# Fitting a nanobody to an acidic helical surface

A surface that mixes carboxylates with exposed hydrophobic side chains poses a chemical problem: a binder must cover the greasy parts without stranding charged groups away from water. Here that surface belonged to a response regulatory domain-containing protein from Hyphomicrobiales, and the binder was a 123-residue nanobody. All structures and binding effects below were model predictions, and experiments might show otherwise.

Target sequence: MIARRVLILEDSLIIAMEAEEILHEIGVDTVEIASNLEQAIAAINADRYDFALLDVNLGEAMSFGFARLLMERGIPFGFVSGYSNTQDFPPDMQDVPLLVKPFDEMAMQHFLGKLFDDK

Starting nanobody: QVQLVETGGGLVQPGGSLRLSCTASGFTFSKRFMNWVRQAPGKGLEWLSRINQNGSTTHYADSVKGRFTISRDNAKNTLYLQMNSLQPDDTAVYFCARLKFGSDSSDFGGFSWGQGTQVTVSS

This is the structural model for those sequences.
């Protein structure tokens, strides 16, 4: 499945731009970047998204609260993190697909396969 | 081998304009997003602008929005930055940049860039 509209929640501009360019190479139509929780909430209130990428650590905040909002709205998502260990994630989020930094197109494609491979 | 060569820098008075160029080789220029980044004396790197593959989508840092315009000519493998209303704060080395995917750097080390071109804004 090729997603048409994707939200990236990521406070690092470089990582967000890397993800955006890779997603466009894979065939995503539109990528929106939110650099903080306020922007991310505004984005999902303004438009519909096929999935979201959530950096776990946004500096002064974690993205788990926003992830719960996405769960309530039925928006698929996965996490982006510099660590592959999810022991400290909320129990209901420990199996959410994880994209480990640094990543490339192959890593993104594998991650998207997991995100949408629930059948 | 990837090469990015910036030109067009120089000395300009406050309020002046310059147009920077960046000639690319060693990769398929028309398939890549391109960026401008600058480094002021004694400061860290600052991302300025990004343009998609065909130029239809552009983005700007707030510090330069409305004054700088990014463009590209894919037939010439060239990226441009038109800089207007230049102020002393714009004094920096300006770099043309392309992302490297899968590097182990999540900061500006994730770019390939050229040698840069010096822009000096001074009375």

Numbering runs sequentially along each chain rather than by an antibody scheme. The site centred on a target helix bearing I14, M17, E18, E20 and E21, beside a loop containing P102, F103 and D104. Each step was compared with the baseline, the best design up to that point.

Step 1. D104S+S106G changed the binder's CDR3, where D104 grazed target P102, and S106 lay against target I15 and made a backbone hydrogen bond to S12. The pair was predicted to enhance affinity and became the baseline. Binder S104 hydrogen-bonded to target E18 and the F103 backbone and rested on P102, while G106 kept only faint contacts. Removing a carboxylate near target E18 plausibly relieved repulsion.

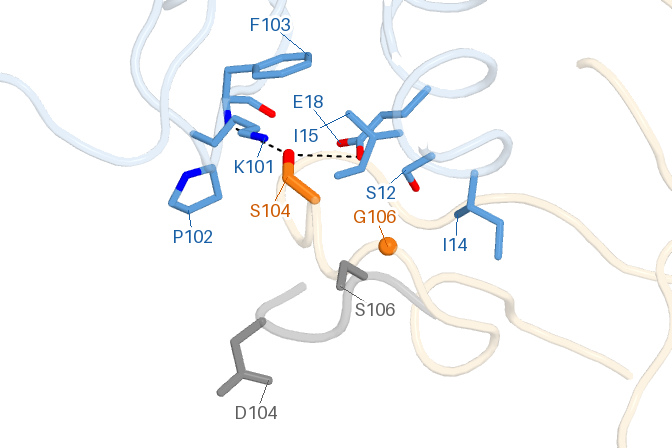
D104S+S106G is shown with old side chains in gray, new in orange, and target residues including S12, I15, E18, P102 and F103 in blue. Only one of the repeated predictions is pictured each time, with dashes for its possible hydrogen bonds; the discussion ignores those that don't recur across predictions.

Step 2. N35D+G106D replaced CDR1's N35, which brushed target M17, and G106, which skimmed target S12, I14 and I15. The pair was predicted to be highly detrimental to binding. No reliable pose emerged. Extra negative charge may have suited this acidic site poorly, but neither mutation was tested alone.

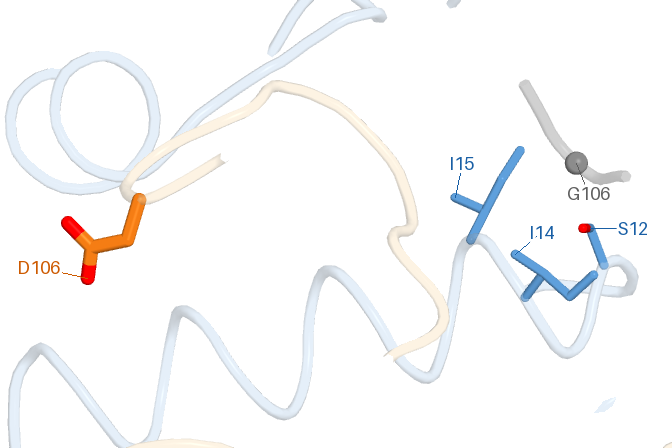
G106D is shown near target S12, I14 and I15.

Step 3. F33Y added a hydroxyl to a CDR1 residue that lay across target E20, E21 and H24, with a backbone hydrogen bond to E21. The takeaway was that predicted binding held steady, so the baseline stayed. Y33 gained a hydrogen bond to target H24 but lost the packing against E20, perhaps an even trade.

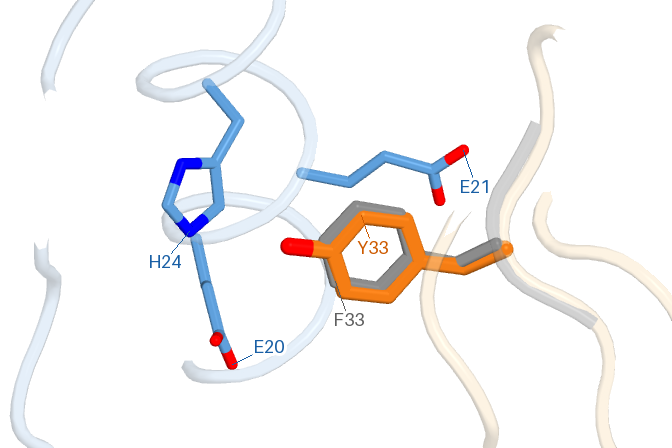
F33Y is shown with target E20, E21 and H24.

Step 4. F33Y+N35G changed the same ring over target E20, E21 and H24, and removed the side chain that brushed M17. Per the model, the pair probably lowered affinity sharply. The nanobody could not be placed with confidence. Because F33Y alone had been neutral, suspicion fell on N35G: binder N35 may have supported the shape of the binding face despite its slight target contact.

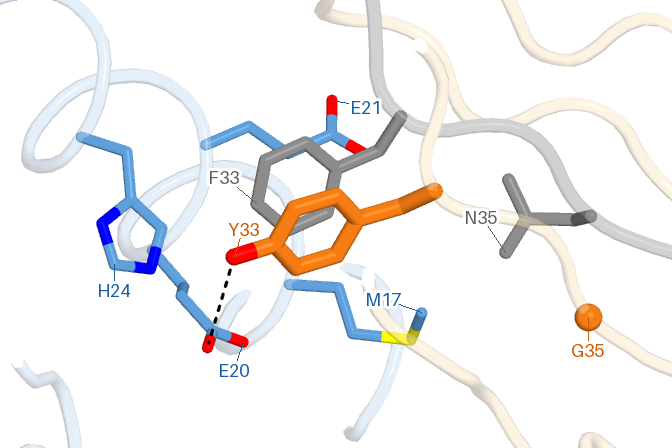
F33Y+N35G is shown with target M17, E20, E21 and H24.

Step 5. G106S restored serine where glycine skimmed target S12, I14 and I15. The variant showed essentially unchanged computed binding, and G106 stayed. Serine made the same faint contacts without recovering its earlier hydrogen bond. Since this variant differed from the start only by D104S, that mutation appeared to account for the gain in step 1.

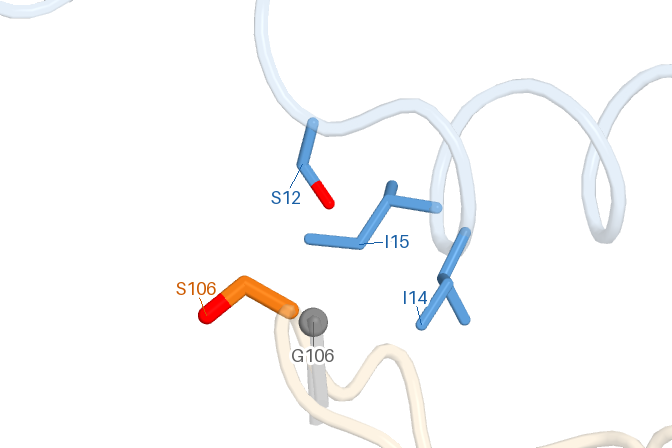
G106S is shown beside target S12, I14 and I15.

Step 6. R32K exchanged the CDR1 arginine that formed a salt bridge with target E21. The variant was expected to leave the nanobody less able to bind. K32 still bridged to E21, so the contacts alone did not explain the loss. Arginine's broad guanidinium group may have offered better hydrogen-bond geometry.

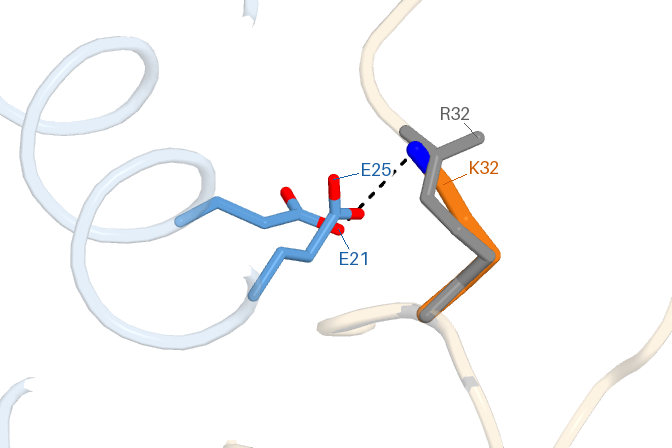
R32K is shown with target E21 and E25.

Step 7. R50N+F108I altered CDR2's R50, which lay against target M17 and paired with E20, and CDR3's F108, which rested on target I14. In the modelled complex, this was a strongly affinity-reducing change. No dependable pose remained. Losing the salt bridge was a plausible cause, though the two mutations could not be separated here.

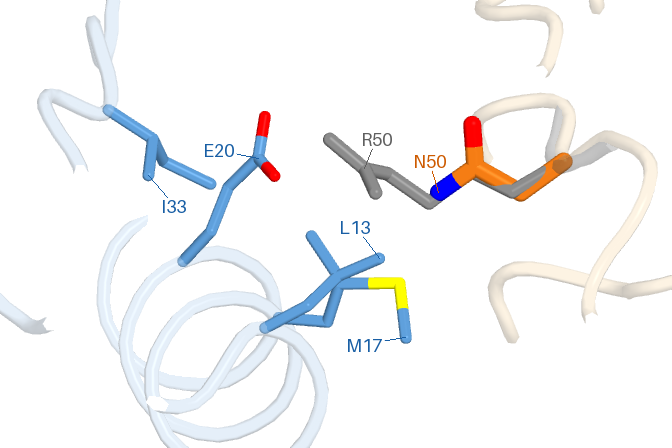
R50N is shown near target L13, M17, E20 and I33.

Step 8. G102H+S104M replaced two binder residues that each hydrogen-bonded to target E18 and the F103 backbone, with S104 also resting on P102. Relative to the baseline, the pair was predicted to be neutral, and it was not kept. Binder H102 lay against target D104, binder M104 against target K101 and P102, and binder S103 gained a backbone hydrogen bond to E18. These contacts may have offset the lost bonds.

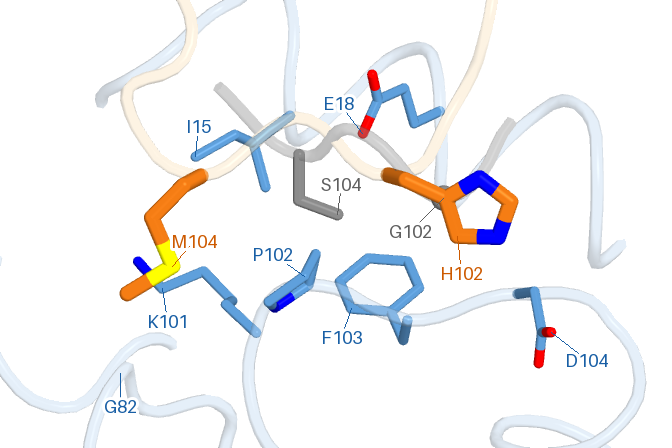
G102H+S104M is shown with target E18, K101, P102, F103 and D104.

Step 9. F101R+G102R changed CDR3's F101, which lay on target E21 and I22, and G102, whose backbone bonded to target E18 and F103. Predicted binding improved, and the pair entered the baseline. Binder R101 formed salt bridges with target E21 and E25 while still covering I22. R102 kept the backbone bond to E18 and paired with target D104. Elsewhere, binder S103 gained hydrogen bonds to E18 and L99 reached target I14, while S104 lost its packing against target P102. Charge complementarity was the likely reason, although neither arginine could be credited alone.

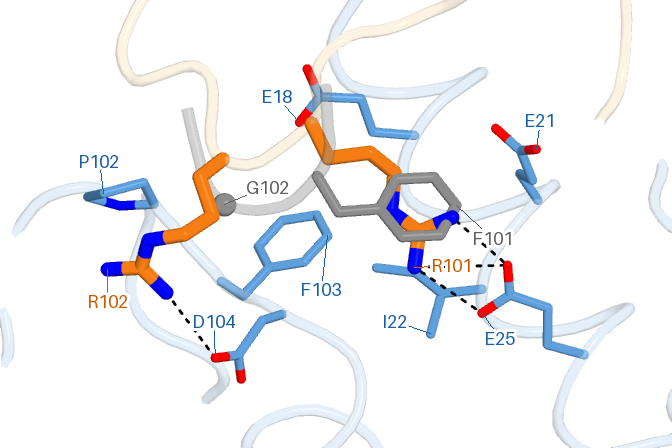
F101R+G102R is shown with target E18, E21, I22, E25 and D104.

Step 10. R50L replaced the arginine that lay against target M17 and E20 and formed a salt bridge with the latter. According to the model, affinity probably fell steeply. No trustworthy pose was found. Leucine could offer hydrophobic surface but no partner for the E20 carboxylate, which supported the salt-bridge reading of step 7.

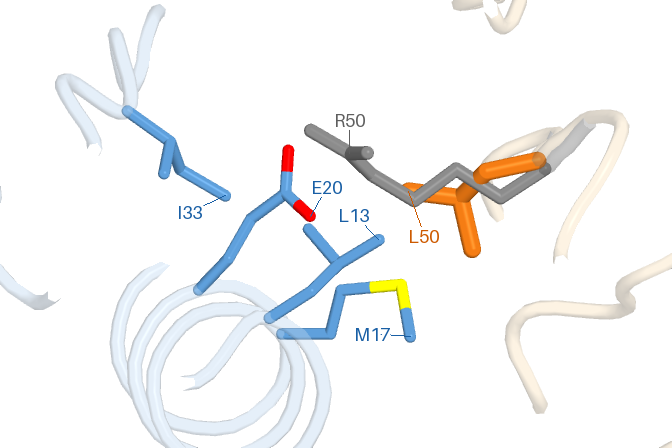
R50L is shown near target L13, M17, E20 and I33.

Step 11. Q53N shortened a CDR2 side chain that only grazed target H24 and E25. The variant showed improved predicted binding and became the baseline. N53 hydrogen-bonded to H24, suggesting that one fewer methylene placed the amide better, perhaps with less flexibility to lose on binding.

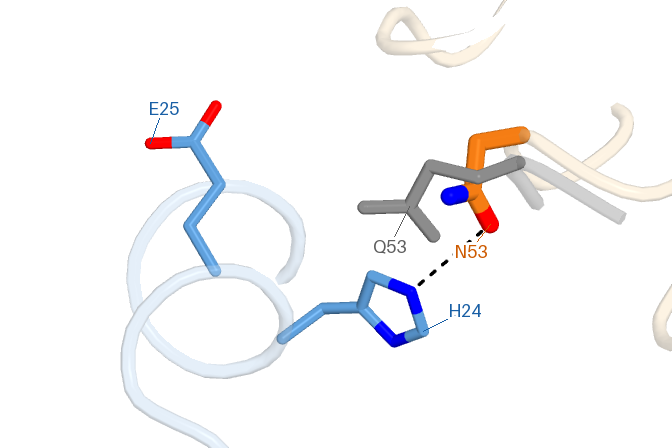
Q53N is shown with target H24 and E25.

Step 12. R101F+S103R changed binder R101, which bridged to target E21 and E25 and covered I22, and S103, which bonded to target E18 through backbone and side chain. The nanobody was predicted to be far less able to bind. F101 lay against target E18, E21 and I22, and R103 formed a salt bridge with E18. That bridge apparently could not replace the polar contacts given up.

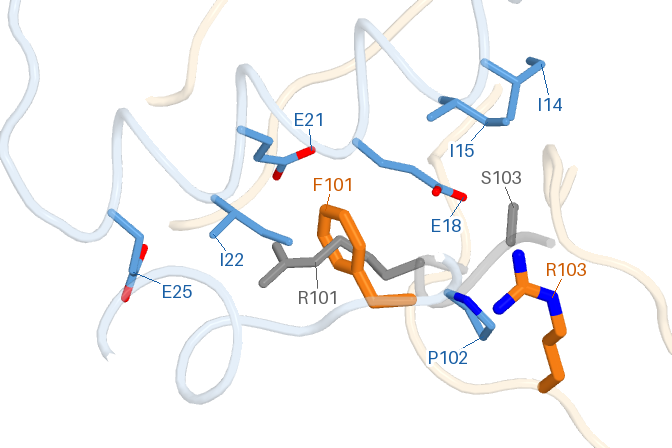
R101F+S103R is shown with target E18, E21, I22 and E25.

Step 13. R101L+S103R again replaced the binder's partners for target E21, E25, I22 and E18. This was computed to be an affinity-reducing change, though milder than the previous one. L101 rested on target E21, while R103 merely brushed target D104. Lost salt bridges and hydrogen bonds could account for both results, but the contacts did not explain why leucine fared better than phenylalanine.

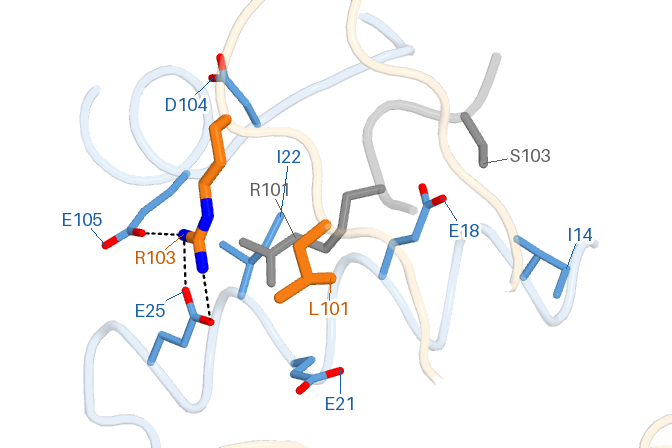
R101L+S103R is shown with target E18, E21, I22, E25 and D104.

Step 14. R50K+S103A altered binder R50, which lay on target M17 and paired with E20, and removed the S103 hydroxyl that bonded to target E18. The pair was predicted to be severely detrimental to binding. K50 retained both contacts, and A103 kept the backbone bond while packing against target E18 and F103. Binder F108 replaced L99 against target I14. The missing hydroxyl, lysine's different geometry, or both may have been responsible.

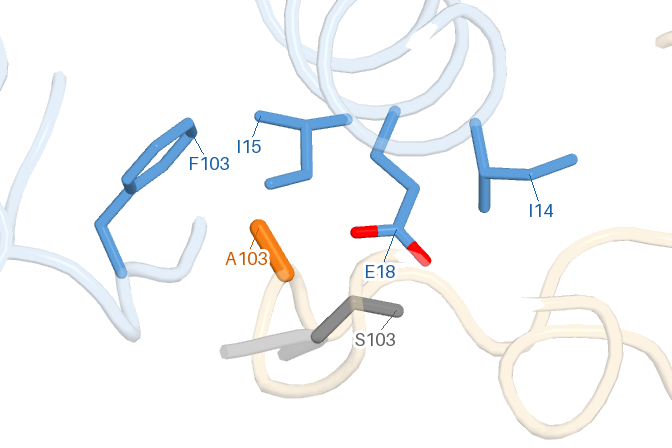
S103A is shown with target I14, I15, E18 and F103.

Step 15. S105Y enlarged a CDR3 residue that lightly touched target I15. Modelled binding deteriorated, so serine stayed. Y105 found no consistent target contact, leaving the cause unclear, though its bulk may have disturbed the loop.

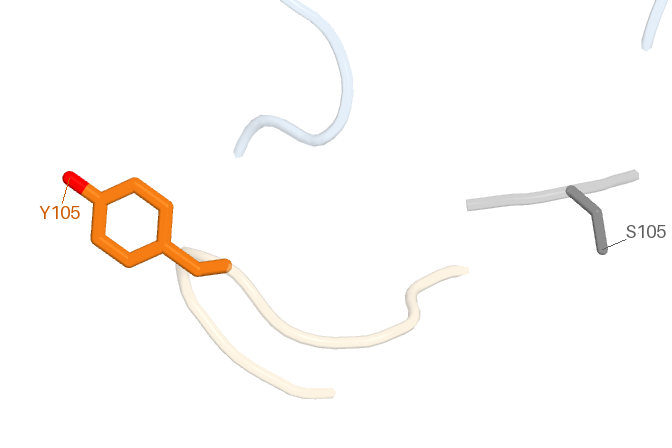
S105Y is shown with no target residue close enough to be drawn.

The best design overall came from step 11 and carried Q53N+F101R+G102R+D104S+S106G. It ranked far above the start in predicted binding, and its interface was modelled with moderate confidence.

Final nanobody: QVQLVETGGGLVQPGGSLRLSCTASGFTFSKRFMNWVRQAPGKGLEWLSRINNNGSTTHYADSVKGRFTISRDNAKNTLYLQMNSLQPDDTAVYFCARLKRRSSSGDFGGFSWGQGTQVTVSS

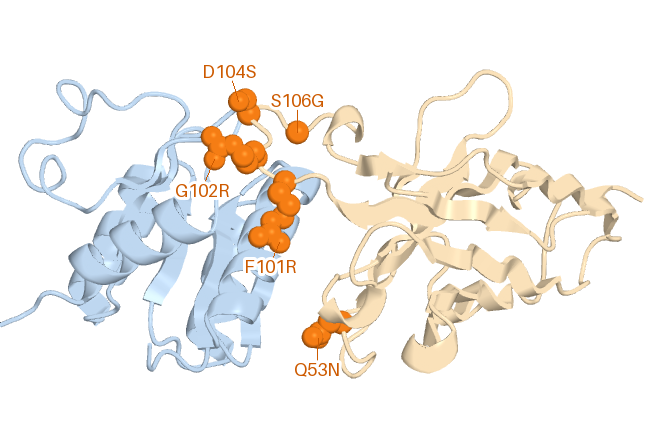
The whole final complex is shown with the target in pale blue, the binder in pale orange, and side chains that differ from the start as orange spheres.

Taken together, the predictions favored a binder that met the target's carboxylates with arginines: R32 for E21, R50 for E20, R101 for E21 and E25, and R102 for D104. They also favored small, neutral polar residues, with binder N53 facing target H24, and S103 and S104 near target E18. Binder W47, L99 and F111 covered the target's hydrophobic L13, I14 and M17, although these positions were never varied. Binder position 33 accepted phenylalanine or tyrosine, and position 106 glycine or serine.

The predictions argued against acidic residues near this site, lysine at binder position 32, tyrosine at 105, and replacing N35 or R50. Positive charge alone was not enough: the favored designs placed it in a suitably shaped side chain and preserved the neighbouring hydrogen bonds.